Biochemist: The target is a bacterial antibiotic biosynthesis monooxygenase, possibly one domain of it, and its partner is a 92-residue minibinder.

Target sequence: MYGLIAKLTAVPNKREELIKILEEGTKNMPGCRSYILAKDAADENVVWVTEIWDRAESHDASLSLATVKDSVARAKPLIAGFEKVAVTNPVGGVGFPSAS

Starting binder: SAEERGVREVQRSARRGFTRDIRALRRILEEAARRLGASPDEFLEAGVAAARELGYDLEPESEEELIQYVMLLLLLSDRAIRIIVRRILRRQ

In silico complex, binder last:
Amino acid sequence: MYGLIAKLTAVPNKREELIKILEEGTKNMPGCRSYILAKDAADENVVWVTEIWDRAESHDASLSLATVKDSVARAKPLIAGFEKVAVTNPVGGVGFPSAS
Amino acid sequence: SAEERGVREVQRSARRGFTRDIRALRRILEEAARRLGASPDEFLEAGVAAARELGYDLEPESEEELIQYVMLLLLLSDRAIRIIVRRILRRQ
């Protein structure tokens, strides 16, 4: 499995709008096993994104989806910062999205 | 291979992240280009070409916005990085 942990920083007062855009654009992505958006507890502008994919190729293919392209375009003006904090190989845990 | 090494070098530079501080983005762009033996302008041209190949319509209103688009593309798309590296290495 292919995992991503990203930190997004919204421009001031736009975190809720950024979250809505990302939720809308990521609903039906083939090979995506988990896509979790979380508000940072301390920084009002920070959103954490934790993703699990069956494989890296599925993540790459998602960027060609019209809904994802539209969401990226709408999100860009709301993003003050974006870091790919980690690329991982998820292996398990409670709530782990197994194929079985 | 030279392509695989080039991809890893660009990925390493891109991991510094995106900010709206254009001077920081220019430094990351310059570093990525230098690691491939290319100028910043050649890197940006390859970035535009990669975006077009992948079906993104980049309509930047300024050079700063173009740099922002290309830097976001590097963070989002490993395919874009590969296209950029191939285009630059092919010219050498």

What is the site like?

Structural biologist: It spans a helical stretch of the target, including D60, L63, V72 and K76, and continues through I79 into a strand carrying F82 and K84. Everything I describe, structures and outcomes alike, is computed rather than measured, and real binding may differ.

Biochemist: Each candidate alters the working design, meaning the best binder so far. L76F: keep or toss?

Structural biologist: Toss; predicted binding worsens. L76, in the binder's fourth helix, rests against target L63, V72 and F82. With phenylalanine, the binder cannot be placed reliably. The ring may be too bulky for this hydrophobic patch.

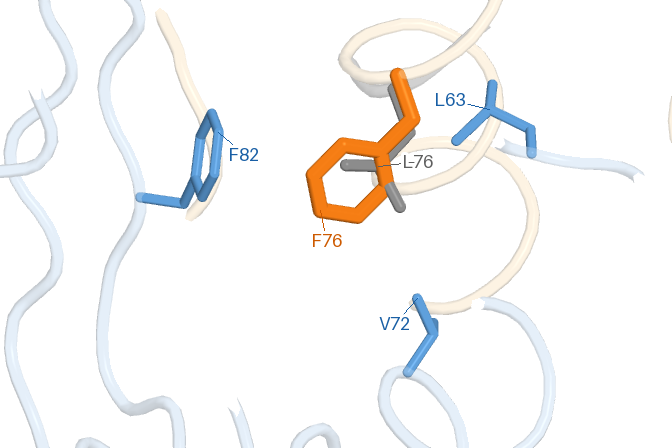
L76F beside target L63, V72 and F82, with the old side chain gray, the new one orange and target residues blue. In every panel, a dashed line is a polar contact in that particular model; the text follows the consensus of the predictions, so the two can differ.

Biochemist: What is the net effect of F18R with Y56F?

Structural biologist: A large predicted loss in binding. Both lie in binder loops. F18 contacts target I79 and F82, pairing backbones with F82, while Y56 hydrogen-bonds to the backbone of target L63 and leans on K69. The candidate has no dependable bound arrangement, and I cannot separate the two substitutions' effects.

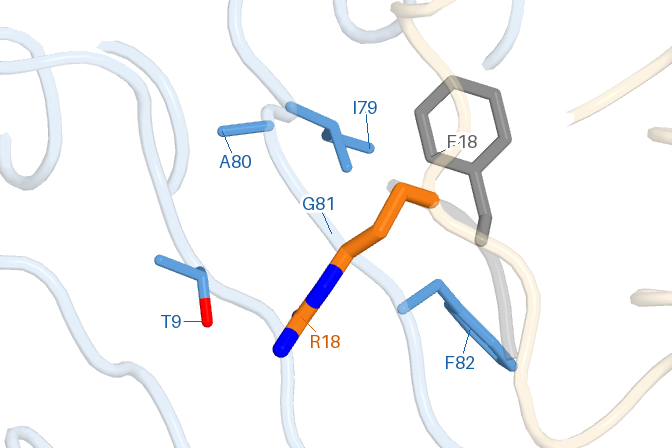
F18R with target T9, I79, A80, G81 and F82.

Biochemist: Does Q68E give the target a stronger partner?

Structural biologist: Yes, a stronger one is predicted, and it becomes the working design. Q68, in the binder's fourth helix, only grazes target K76, whereas glutamate forms a salt bridge with it. The side chains are similar in size, so the negative charge probably accounts for the gain.

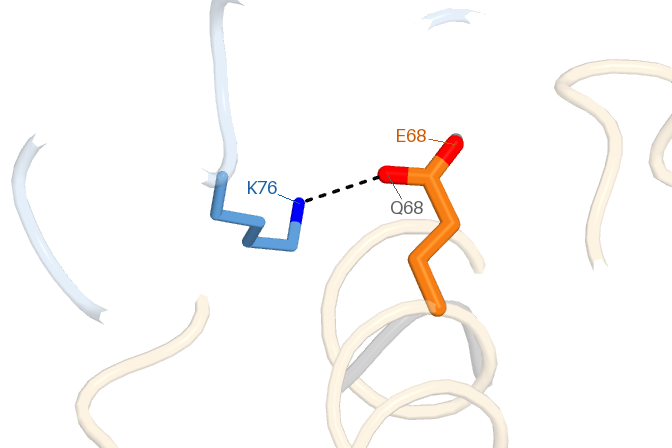
Q68E with target K76.

Biochemist: What would you anticipate from E68D?

Structural biologist: A decline in predicted binding, so glutamate stays. The salt bridge to target K76 gives way to a marginal contact. Aspartate keeps the charge but is one carbon shorter, which suggests that reach matters too.

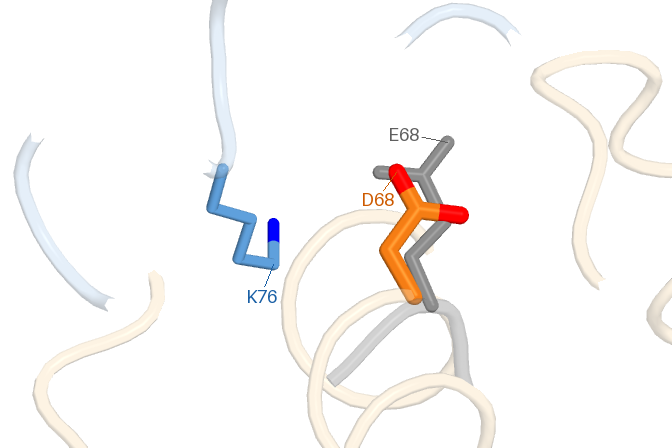
E68D with target K76.

Biochemist: Keep or toss Y69W?

Structural biologist: Keep; modelled binding improves. Tyrosine at this fourth-helix position lies against target K76. Tryptophan retains that contact and adds target V72 and A73, while binder R20 picks up target P77. The broader ring plausibly covers more of the target helix's nonpolar surface.

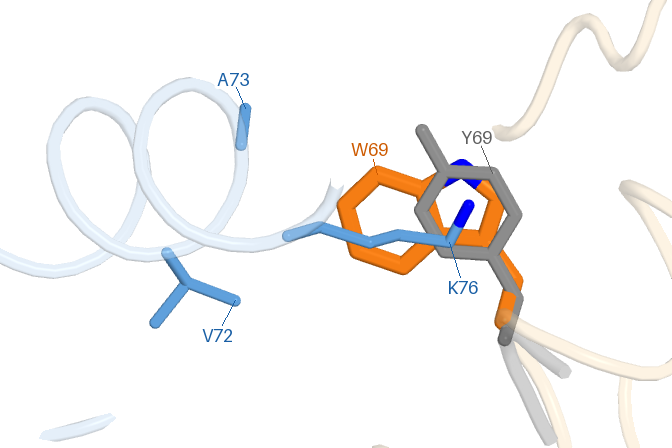
Y69W with target V72, A73 and K76.

Biochemist: What does R20I do to binding overall?

Structural biologist: It brings a large predicted loss. From its binder loop, R20 hydrogen-bonds to the backbone of target K76 and I79. Isoleucine touches target I79 and A80 and preserves the backbone pairing with A80, but its side chain cannot donate hydrogen bonds. Binder F18 also loses target I79, and binder R79 loses a hydrogen bond to target D60. Arginine's bonds seem worth having despite the nearby positive charge of target K76.

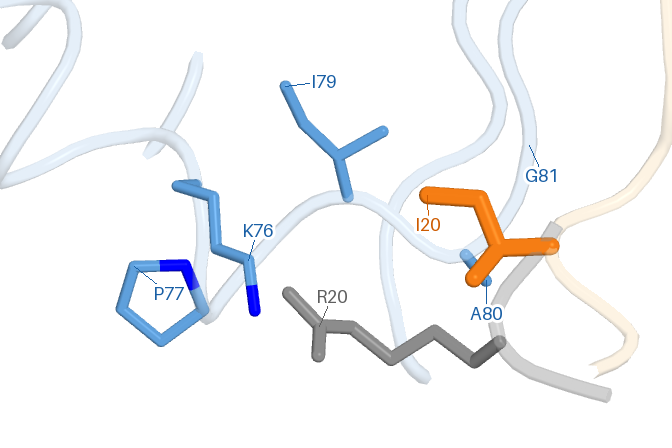
R20I with target K76, P77, I79, A80 and G81.

Biochemist: Would L75M make a stronger partner?

Structural biologist: Yes, by prediction, and it is carried forward. Both side chains meet target F82 from the binder's fourth helix. A backbone hydrogen bond to target K84 shifts from binder position 75 to 76, and binder L72 loses contact with F82. Flexible methionine may fit the ring better, though the contacts don't clearly explain the gain.

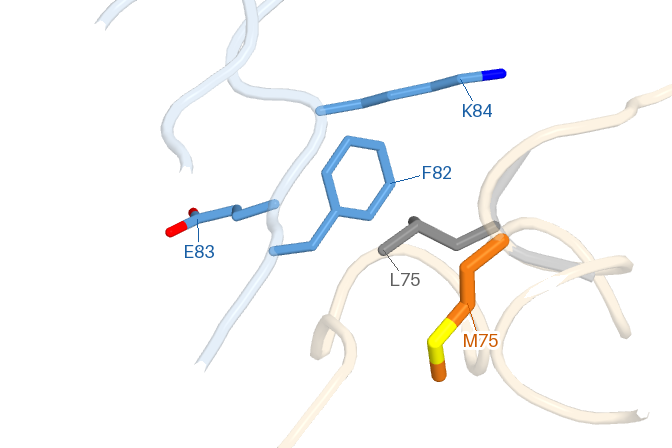
L75M with target F82, E83 and K84.

Biochemist: What should I expect from E68R with L72N?

Structural biologist: A steep decline in computed binding. In the working design, both fourth-helix residues engage target K76, E68 through its salt bridge and L72 through nonpolar contact. The candidate yields no trustworthy complex. Reversing the charge could repel the lysine, and asparagine offers less hydrophobic surface, but either or both could be responsible.

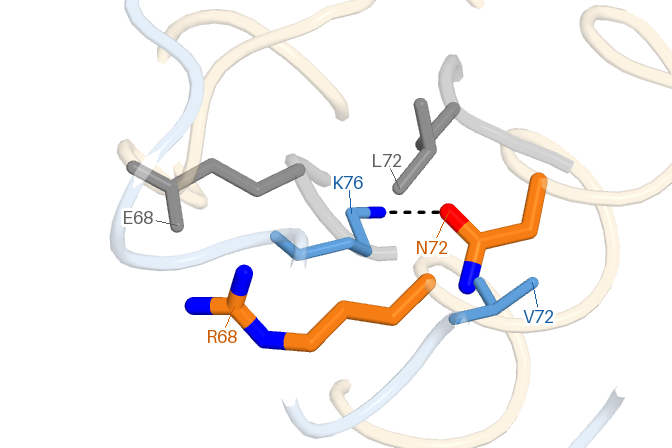
L72N and E68R with target V72 and K76.

Biochemist: Y56F by itself: keep or toss?

Structural biologist: Toss; binding is expected to worsen. The loop's ring still meets target K69 and V72, but loses both its packing and its hydrogen bond with L63. Nearby contacts rearrange, with binder W69 losing target V72. The hydroxyl probably helps anchor the loop. The earlier pair fares worse still, hinting that F18R also hurts, although the working design differs.

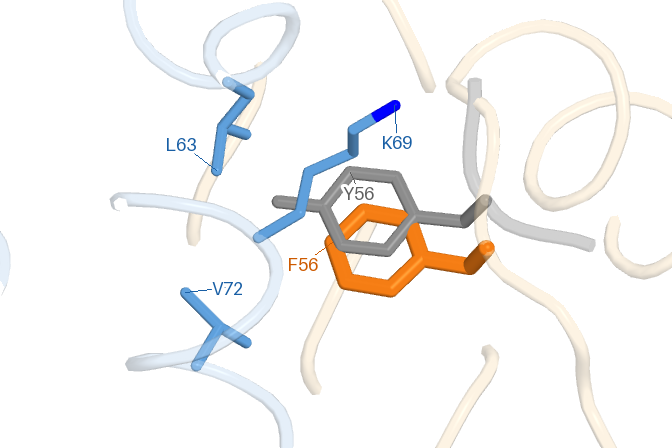
Y56F with target L63, K69 and V72.

Biochemist: What is the net effect of R20E?

Structural biologist: A net loss in predicted binding. Glutamate touches target A80 and keeps their backbone pairing, but the hydrogen bonds to target K76 and I79 disappear. A negative charge might look attractive near a lysine, yet glutamate, like isoleucine, cannot donate to backbone carbonyls. That shared deficit likely underlies both losses.

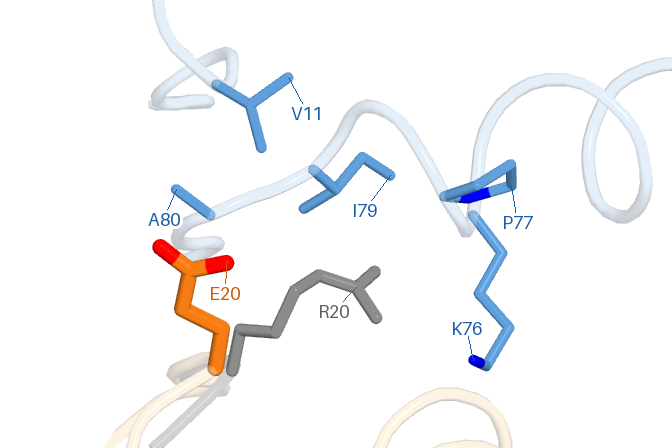
R20E with target V11, K76, P77, I79 and A80.

Biochemist: Do L76E and A80L together give a stronger partner?

Structural biologist: No, a weaker one is predicted. Binder E76 retains leucine's contacts with target L63, F82 and K84 and adds a hydrogen bond to H59. Position 80, in the binder's fifth helix, has no consistent target contact either way. Placing a charge among hydrophobic residues may cost more than the new bond repays, though A80L could contribute.

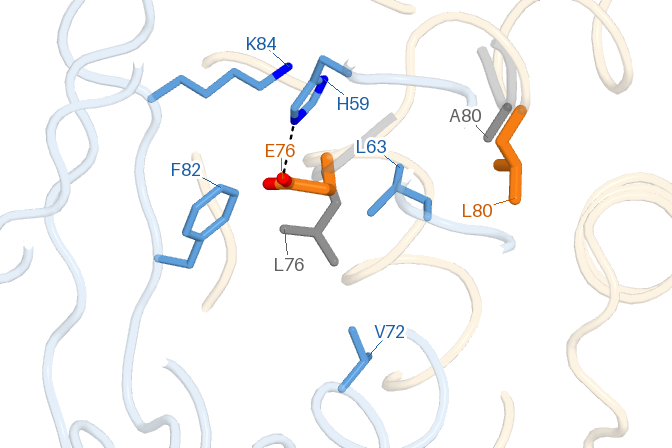
L76E and A80L with target H59, L63, V72, F82 and K84.

Biochemist: What outcome would you anticipate for M75K?

Structural biologist: A decline in modelled binding. Lysine still lies against target F82, and the backbone hydrogen bond to target K84 moves back from binder position 76 to 75. A positive charge is presumably less welcome than methionine's neutral chain beside that phenylalanine and the target's own lysine.

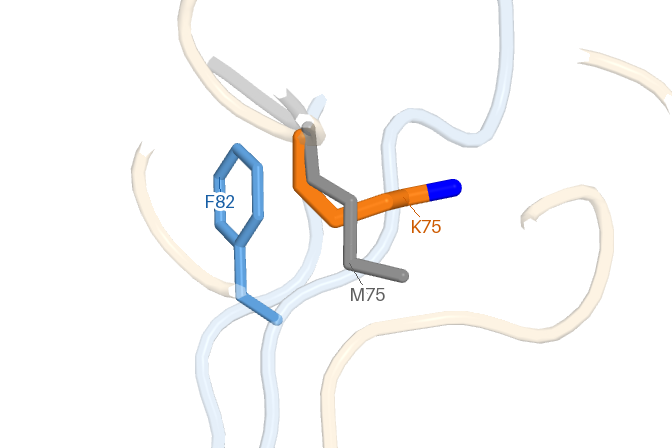
M75K with target F82.

Biochemist: S13L with R79L: keep or toss?

Structural biologist: Keep both; predicted binding improves. In the binder's fifth helix, L79 maintains arginine's contact with target D60 and adds a backbone hydrogen bond to it. Position 13, in the first helix, makes no lasting target contact before or after, but nearby binder R15 gains hydrogen bonds to the backbone of target K84 and V85. Binder D78 also gains a salt bridge with K84, while binder R20 and L76 shed some contacts. The binder may be settling differently, and neither substitution can take sole credit.

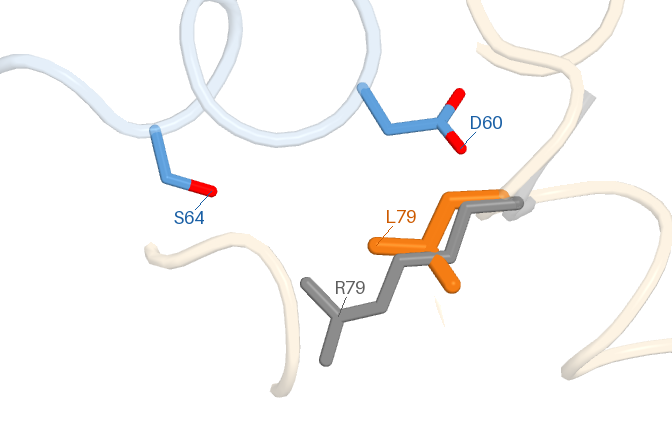
R79L with target D60 and S64.

Biochemist: Where do E65Q and S77A leave binding, on balance?

Structural biologist: At a predicted net loss. E65, in the binder's fourth helix, forms a salt bridge with target K76 in the starting design but now only brushes it, as does glutamine. In a binder loop, A77 sits more snugly against target L63 than serine does, and binder L76 gains a backbone hydrogen bond to target K84. These contacts don't account for the loss.

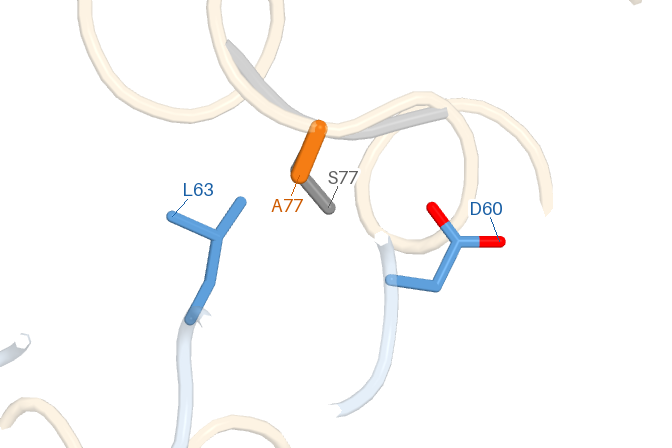
S77A with target D60 and L63.

Biochemist: Is the L54S candidate a stronger partner?

Structural biologist: No, it is computed to be weaker. This residue in the binder's third helix hydrogen-bonds through its backbone to target S64 with either side chain, so the contacts offer no explanation. Leucine may simply support the helix better.

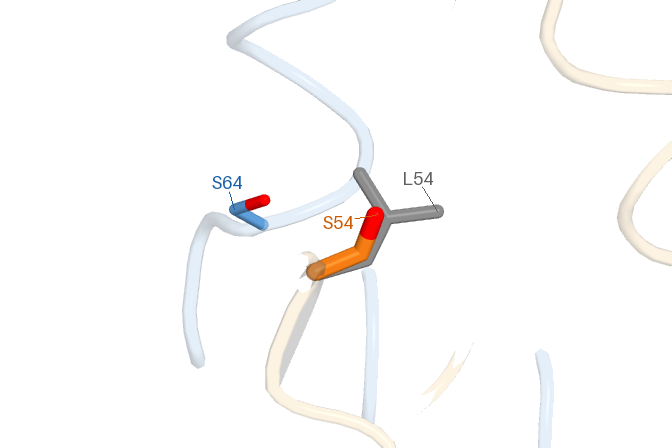
L54S with target S64.

Biochemist: What would you expect from F18N with L72M?

Structural biologist: A large decline in predicted binding. Binder N18 touches target F82 and E83 and hydrogen-bonds to the F82 backbone, but phenylalanine's contact with I79 and the backbone-to-backbone pairing are gone. Binder M72 only skims target K76 and I79, where leucine sits firmly against K76. Binder R15 and L79 also lose hydrogen bonds to target K84 and D60, respectively. Poorer hydrophobic packing is a plausible cause, at either position or both.

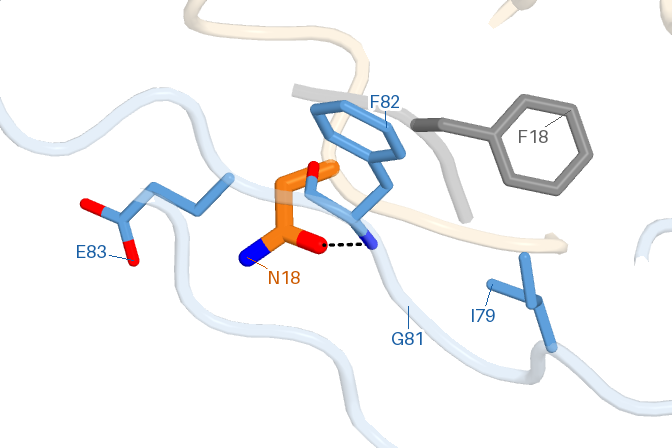
F18N with target I79, G81, F82 and E83.

Biochemist: Which design comes out best overall?

Structural biologist: The one carrying S13L, Q68E, Y69W, L75M and R79L. Its predicted binding is far better than the starting design's, and its interface is modelled with confidence.

Final binder: SAEERGVREVQRLARRGFTRDIRALRRILEEAARRLGASPDEFLEAGVAAARELGYDLEPESEEELIEWVMLLLMLSDLAIRIIVRRILRRQ

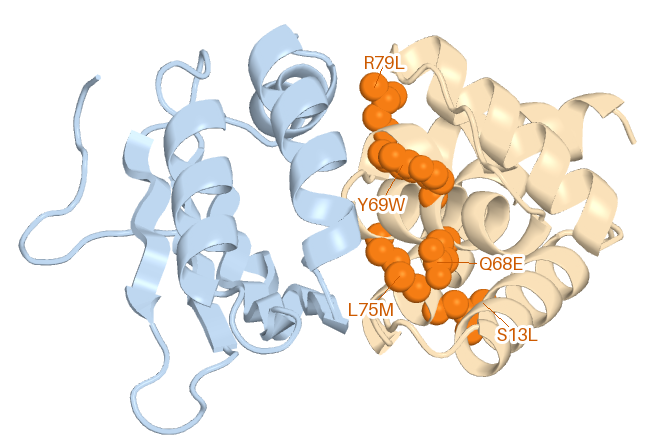
The final complex, with the target pale blue, the binder pale orange and side chains that differ from the start as orange spheres.

Biochemist: So what does this target want from a binder?

Structural biologist: The predictions favor a fourth helix that surrounds target K76, with a glutamate at 68 long enough for a salt bridge, a broad tryptophan at 69 and leucine at 72. On the same helix, nonpolar M75 and L76 cover target F82.

In the binder's loops, they favor side chains that donate hydrogen bonds to the target's backbone, namely R20 and Y56, along with F18 against target I79. Toward the edges, binder R15 and D78 engage target K84 and binder L79 meets target D60, an arrangement seen with S13L and R79L together.

They disfavor shortening the acid at binder position 68, removing the donors at 20 or 56, and placing lysine at 75, phenylalanine at 76 or serine at 54. Polar replacements at 18, arginine at 68, replacing L72 and glutamate at 76 also look best avoided, though that evidence comes only from paired substitutions.